Nanobody variants against a bacterial RNA helicase

This site on an RNA helicase from Pseudomonadota mixes exposed hydrophobic side chains with amides and charges of both signs. A binder has to cover the greasy parts without burying polar groups that lack a partner.

Target sequence: MNELDTVVDWMLIRLNQDTCLYQDDVIDYLIKANLEHLTAENAEGNQVLRDKVLAVFKQKTLDDVVWVQRGLYWRFRVLEDEPSRMARW

Starting nanobody: EVQLVESGGGLVQPGGSLTLSCAASGSGITFVLMAWYRQAPGKKRELVAGILLSGYAFYMDSVKGRFTISRDNAKNSVYLQMNSLRAEDTAVYYCAAIAMSNPTKKYWGQGTLVTVSS

Predicted complex (target, then binder):
Amino acid sequence: MNELDTVVDWMLIRLNQDTCLYQDDVIDYLIKANLEHLTAENAEGNQVLRDKVLAVFKQKTLDDVVWVQRGLYWRFRVLEDEPSRMARW
Amino acid sequence: EVQLVESGGGLVQPGGSLTLSCAASGSGITFVLMAWYRQAPGKKRELVAGILLSGYAFYMDSVKGRFTISRDNAKNSVYLQMNSLRAEDTAVYYCAAIAMSNPTKKYWGQGTLVTVSS
Repeated sequence: MNELDTVVDWMLIRLNQDTCLYQDDVIDYLIKANLEHLTAENAEGNQVLRDKVLAVFKQKTLDDVVWVQRGLYWRFRVLEDEPSRMARW
Repeated sequence: EVQLVESGGGLVQPGGSLTLSCAASGSGITFVLMAWYRQAPGKKRELVAGILLSGYAFYMDSVKGRFTISRDNAKNSVYLQMNSLRAEDTAVYYCAAIAMSNPTKKYWGQGTLVTVSS
């Protein structure tokens, strides 16, 4: 099992446990697990997940999980969500 | 009203196998996630395995390669095939589910006891 699969499974375990998953909590996990190379700096200088982590997460979760832009977290899809992995609230 | 009913628990020797089943009552309900948790005496309840509506399954490290979660979306049922059982797998196993109608709420079954003992 490669390191990307391990990280994404951790993300899903935490999302299941807490019903929400903040990107900052994933970053903290990566740093503490000596996996900081899976983070990057965005244009505003903030630490974010690298695109390759996000791509695997998207591949495994498909439409079951959405990103909430205003709160910087993932949650499970609800019936009222737009047909998109992006949600405003 | 959603009710989750587990079955399949029992006494088994180390190295043995069991299949747990959980059926959800209630028509018209879609579960984005179904999962198995377990609680050993004196310990916190912990996630064992989960499976998304899309079919992606994930596991805690100590059960990978030994346990397999699966679901039947038409029956709103989830299963846990447990192989190579060990004494430390002894626990009450709980079915859990998250409905798309309210993803902040987990539904829980009442549990089924699995005892692994010689």

All structures and binding outcomes here are computed estimates, and none has been measured. Numbering is sequential along each chain and follows no antibody scheme.

Step 1. Relative to the starting design, tyrosine in place of Met100 makes the predicted interaction weaker. This CDR3 residue still lies against target Arg77, Val78 and Leu79 and adds a hydrogen bond to Asp64, so the contacts do not explain the loss.

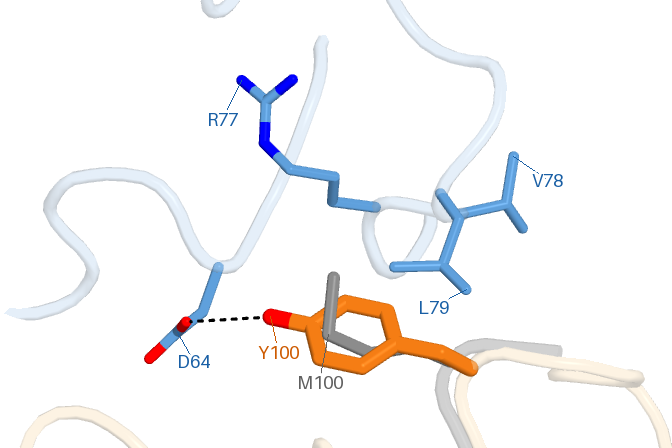
Tyrosine (orange) in place of Met100 (gray), with target Asp64, Arg77, Val78 and Leu79 (blue). Throughout, dashed lines are the polar contacts of just the one model drawn; only those that persist from model to model count as bonds in the text.

Step 2. Swapped into the running best, tryptophan in place of Pro103 greatly boosts predicted binding. Proline, in CDR3, touches target Phe76 and Val78; the indole also reaches Thr19, Cys20 and Arg75, and binder Met100 gains a backbone hydrogen bond with target Leu79. Wider coverage may help, as may relief from proline's backbone constraint. The edit is kept.

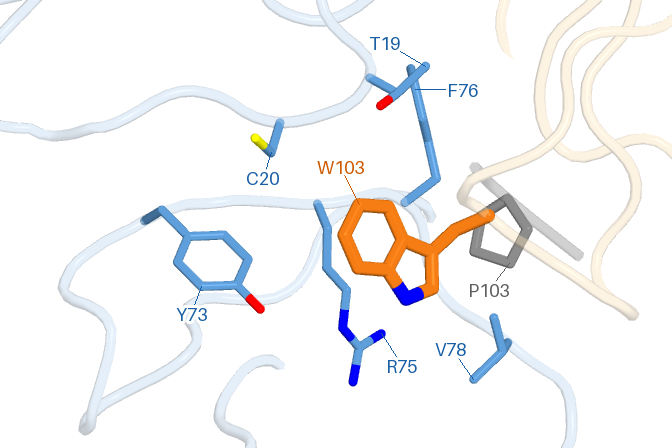
Tryptophan in place of Pro103, with target Thr19, Cys20, Arg75, Phe76 and Val78.

Step 3. Phenylalanine in place of Tyr56 renders the binder less potent in the model. The CDR2 ring still rests on target Leu12 and Lys60, but the hydroxyl's hydrogen bonds to Asp9 and Lys60 disappear, which probably accounts for the cost.

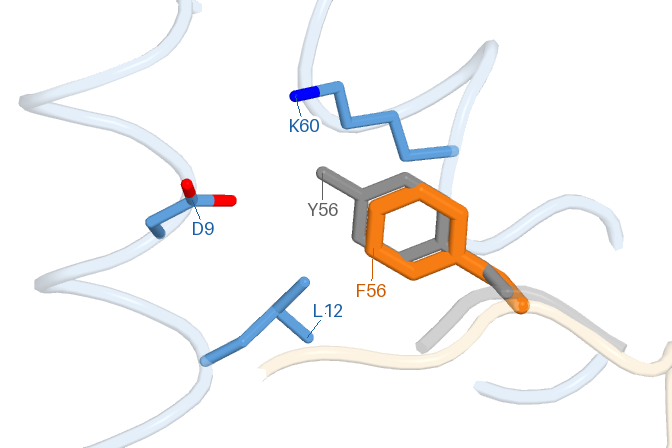
Phenylalanine in place of Tyr56, with target Asp9, Leu12 and Lys60.

Step 4. With glutamine in place of Ala35 and aspartate in place of Trp103, predicted engagement is sharply reduced. Gln35, in CDR1, gains a hydrogen bond to target Asn16, but Asp103 makes no lasting contact, and the binder's bonds to the backbone of target Leu79 and Asn16 are lost. Neither edit can be blamed alone.

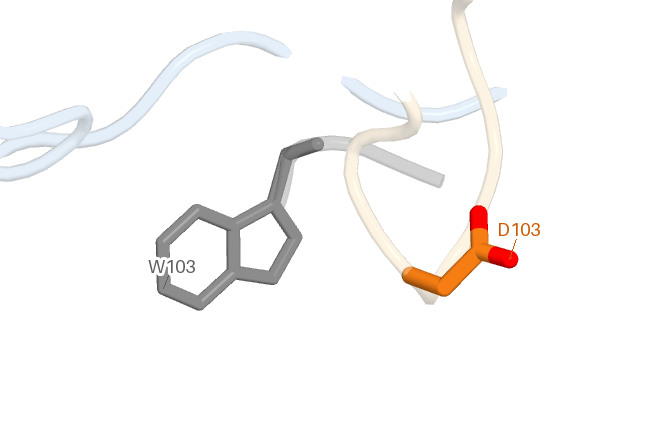
Aspartate in place of Trp103, with the earlier binder laid onto the new pose.

Step 5. Isoleucine in place of Phe58 and tyrosine in place of Ile98 make the modelled interaction much weaker. Ile58, in CDR2, still meets target Leu12, Ile13 and Asn16. Tyr98, in CDR3, keeps target Phe76 and reaches Thr19, which binder Trp103 loses, while binder Lys64 gives up its salt bridge to target Asp9. Together the new shapes may unsettle the fit.

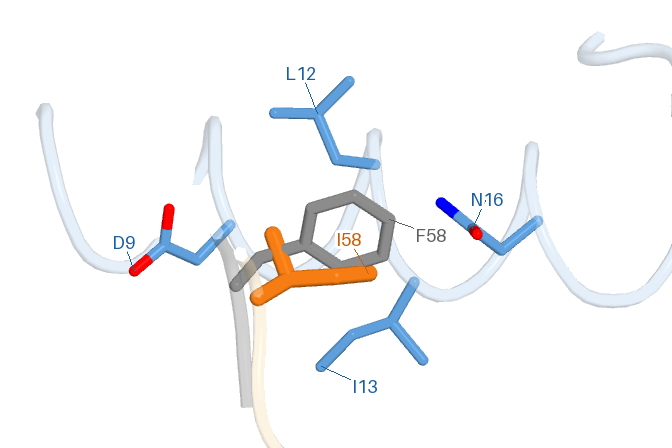
Isoleucine in place of Phe58, with target Asp9, Leu12, Ile13 and Asn16.

Step 6. Threonine in place of Leu52 and isoleucine in place of Met100 severely impair predicted binding. In CDR2, Thr52 hydrogen-bonds to target Asp64 but leaves Thr61 and Phe76. Ile100 loses target Arg77, and binder Trp103 slips off target Phe76. Reduced hydrophobic burial is a plausible cause.

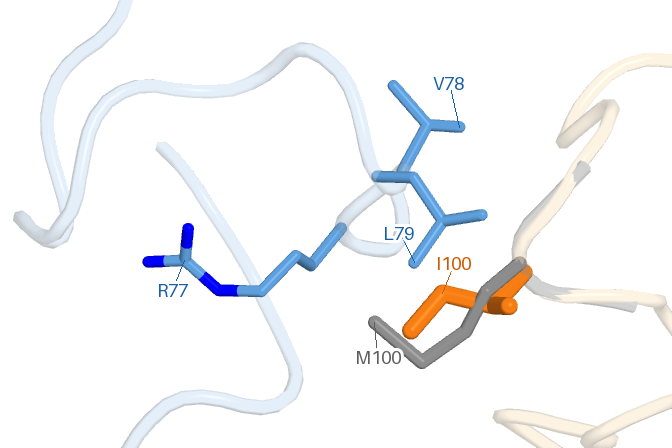
Isoleucine in place of Met100, with target Arg77, Val78 and Leu79.

Step 7. Asparagine in place of Leu33 and arginine in place of Lys106 render the binder more potent in the model. Asn33, in CDR1, stays against target Phe76 and turns simple contact with Asn16 into a hydrogen bond, a natural pairing for amides. Arg106, in CDR3, keeps lysine's bonds to the backbone of target Asn16 and Gln17. Binder Lys64 again loses its salt bridge. Both edits carry forward, their separate shares unknown.

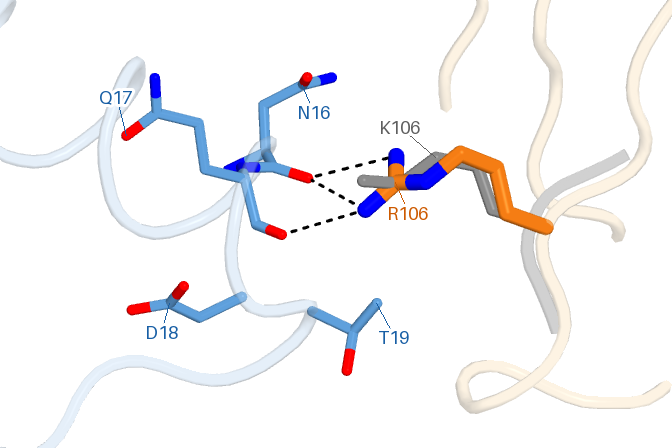
Arginine in place of Lys106, with target Asn16, Gln17, Asp18 and Thr19.

Step 8. With isoleucine in place of Met100 as the only edit, predicted engagement is reduced. The backbone bond to target Leu79 survives, but the Arg77 contact does not, suggesting that the branched chain lacks methionine's reach.

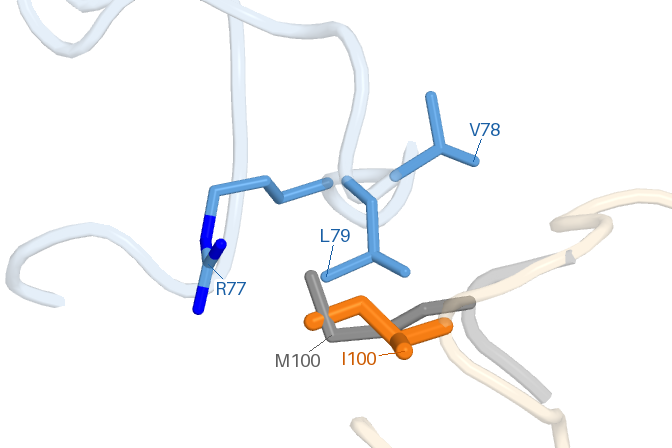
Isoleucine in place of Met100, with target Arg77, Val78 and Leu79.

Step 9. Relative to the running best, alanine in place of Met100 makes the computed interaction weaker. Alanine retains target Leu79 and its backbone bond but loses Arg77 and Val78, and binder Val32 and Leu52 shed contacts too. The backbone bond apparently cannot replace side-chain packing.

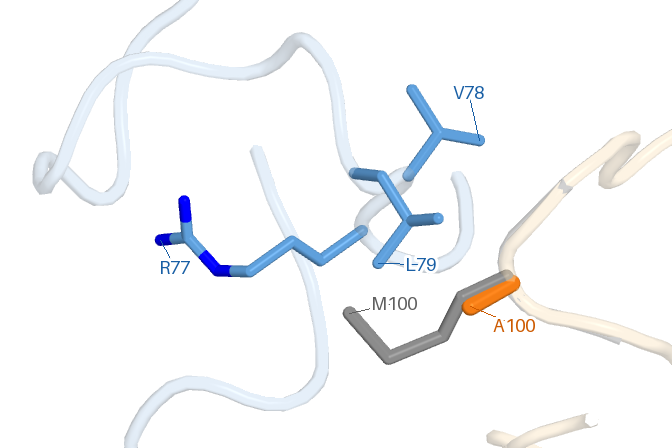
Alanine in place of Met100, with target Arg77, Val78 and Leu79.

Step 10. Tyrosine in place of Leu53 and asparagine in place of Arg106 impair predicted binding. Position 53, in CDR2, only grazes target Asp64 either way. The shorter Asn106 loses the bonds to the backbone of target Asn16 and Gln17, and binder Met100 comes away from target Arg77 and Val78. These losses seem to outweigh new framework contacts, though the edits are not separated.

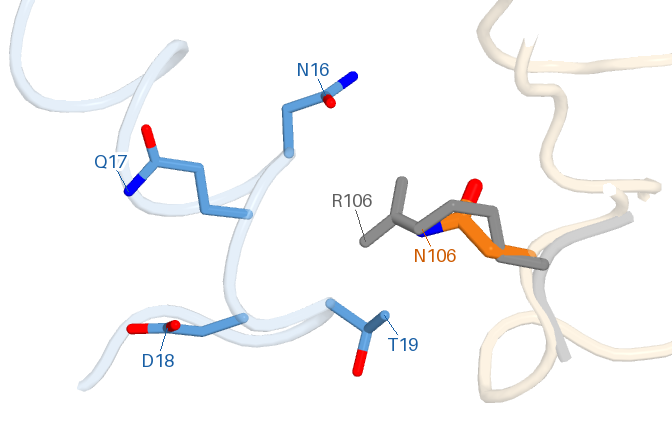
Asparagine in place of Arg106, with target Asn16, Gln17, Asp18 and Thr19.

Step 11. Arginine in place of Met100 renders the binder far less potent in the model. It holds target Leu79 but gives up packing against Arg77 and Val78 and brings a positive charge close to Arg77. Repulsion probably compounds the lost packing.

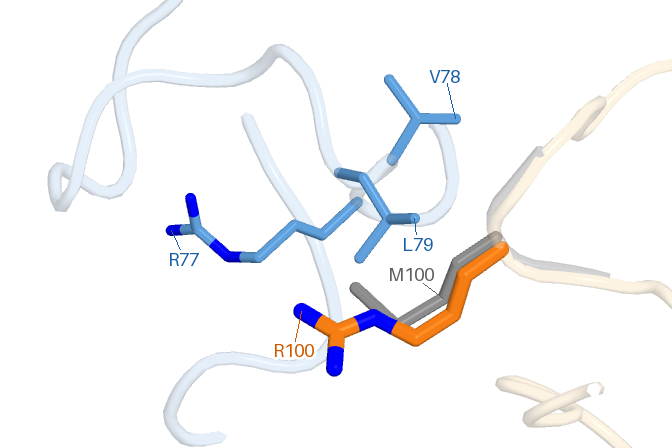
Arginine in place of Met100, with target Arg77, Val78 and Leu79.

Step 12. With tryptophan in place of Tyr56, predicted engagement falls. The indole still touches target Lys60 but loses Leu12 and the hydrogen bonds to Asp9 and Lys60. As with phenylalanine, a ring without the hydroxyl appears insufficient.

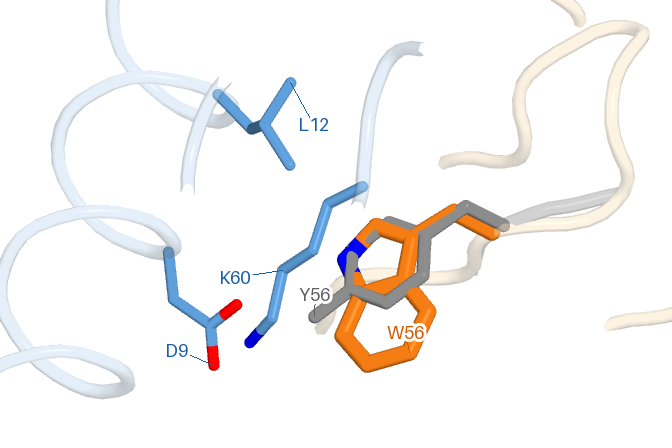
Tryptophan in place of Tyr56, with target Asp9, Leu12 and Lys60.

Step 13. Relative to the running best, asparagine in place of Ser54 makes the predicted interaction stronger. This CDR2 residue preserves serine's contact with target Leu62 and hydrogen bonds to Asp64, and adds bonds to the backbone of Lys60 and Thr61. The longer amide plausibly satisfies groups left free at the end of the target helix. The edit is kept.

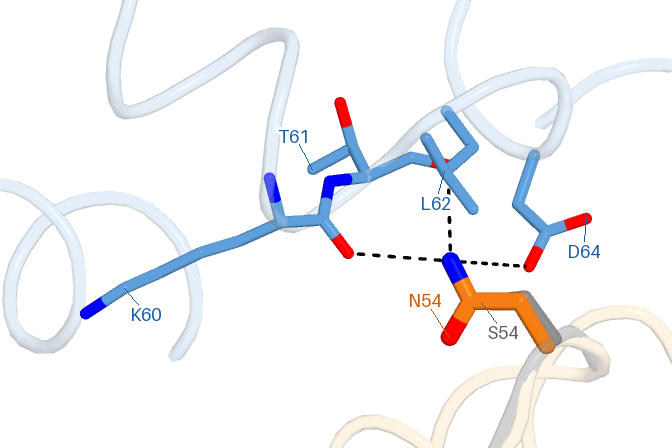
Asparagine in place of Ser54, with target Lys60, Thr61, Leu62 and Asp64.

Step 14. Swapped into the running best, leucine in place of Val32 greatly impairs predicted binding. The CDR1 side chain keeps target Phe76 but trades Asp64 for Arg77, and binder Met100 loses its backbone bond to target Leu79. The extra bulk may displace CDR3.

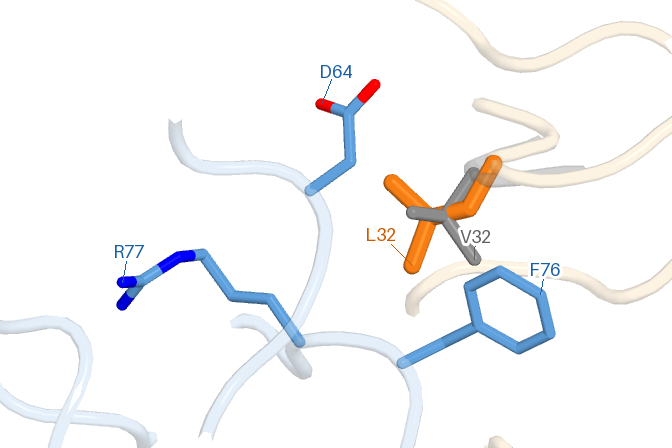
Leucine in place of Val32, with target Asp64, Phe76 and Arg77.

Step 15. Valine in place of Trp103 leaves modelled potency about the same. Tryptophan here spans target Thr19, Cys20, Tyr73, Arg75 and Val78, whereas valine meets only Phe76 and Val78. The gain in step 2 may therefore owe more to removing proline than to adding an indole. Trp103 stays.

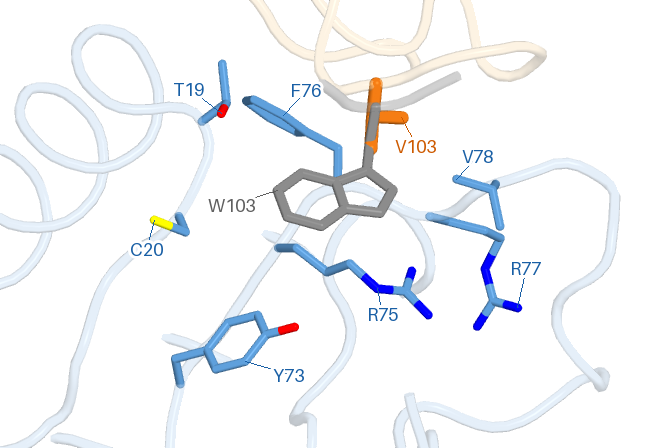
Valine in place of Trp103, with target Thr19, Cys20, Tyr73, Arg75, Phe76 and Val78.

Step 16. With aspartate in place of Asn33 and alanine in place of Tyr59, predicted engagement is sharply reduced. The variant cannot be placed reliably, so its contacts are unknown. Burying a charge beside target Phe76 could be costly, or Tyr59, which only brushes target Ile13, could be supporting CDR2.

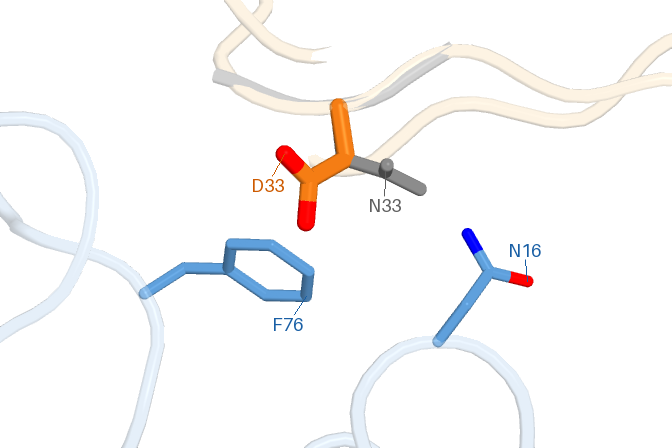
Aspartate in place of Asn33, laid onto the earlier pose, with target Asn16 and Phe76.

Step 17. Aspartate in place of Ser101 and arginine in place of Trp103 make the predicted interaction neither clearly stronger nor weaker. In CDR3, Asp101 skims target Leu79, where serine has no stable contact. Arg103 keeps only target Arg75, a like charge. The contacts do not explain this tolerance, and neither edit is kept.

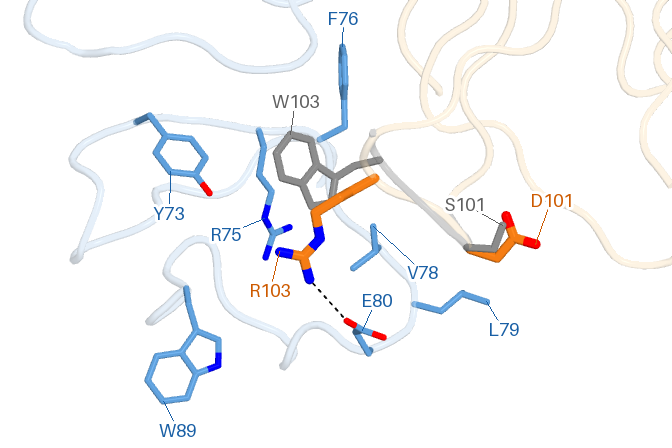
Arginine in place of Trp103 and aspartate in place of Ser101, with target Arg75, Val78 and Leu79.

Step 18. Tryptophan in place of Asn33 severely impairs predicted binding. It touches target Asn16 and Phe76 but forfeits the hydrogen bond to Asn16, while binder Leu47, Phe58 and Arg106 lose contacts with target Asn16 or Gln17. The ring probably crowds this polar spot.

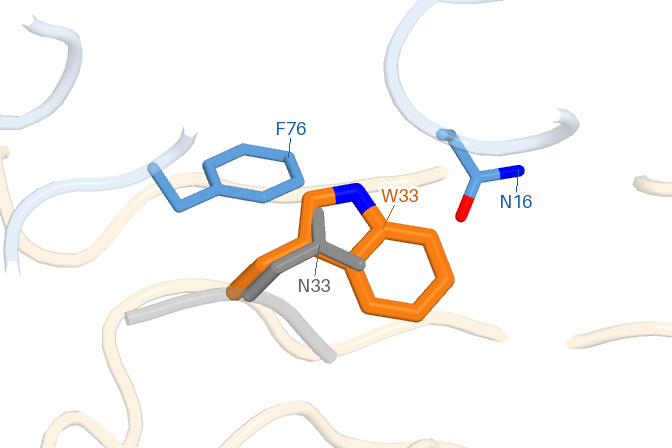
Tryptophan in place of Asn33, with target Asn16 and Phe76.

The best design overall comes from step 13. It carries Asn33, Asn54, Trp103 and Arg106, has a confidently modelled interface, and is predicted to bind far better than the start.

Final sequence: EVQLVESGGGLVQPGGSLTLSCAASGSGITFVNMAWYRQAPGKKRELVAGILLNGYAFYMDSVKGRFTISRDNAKNSVYLQMNSLRAEDTAVYYCAAIAMSNWTKRYWGQGTLVTVSS

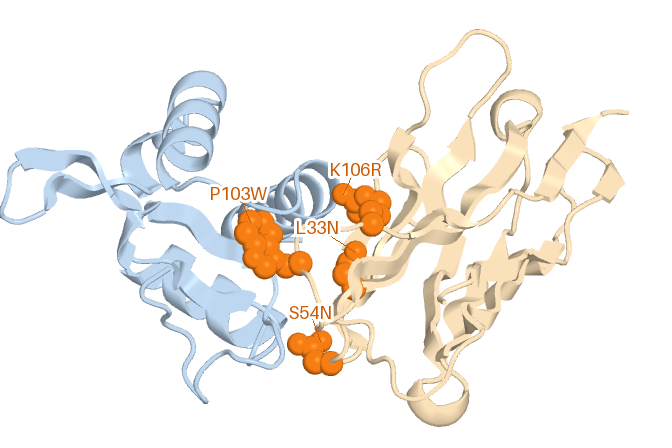
The final complex, with the target pale blue, the binder pale orange and the changed side chains as orange spheres.

The predictions favor a binder that covers target Phe76 with aliphatic side chains (Val32, Leu52, Ile98), lays Phe58 over target Leu12 and Ile13, and supplies hydrogen bonds nearby. That means Tyr56 with its hydroxyl for target Asp9 and Lys60, Asn54 for the helix end and target Asp64, and, judged as a pair, Asn33 and Arg106 around target Asn16. Along target Arg77 to Leu79, flexible, uncharged Met100 outranks every replacement tried. Binder position 103 is more permissive, accepting tryptophan or valine. The predictions disfavor proline at binder position 103, positive charge at 100 and added bulk at 32 or 33; less certainly, since these come in paired edits, they also disfavor aspartate at 33 or 103 and a short side chain at 106.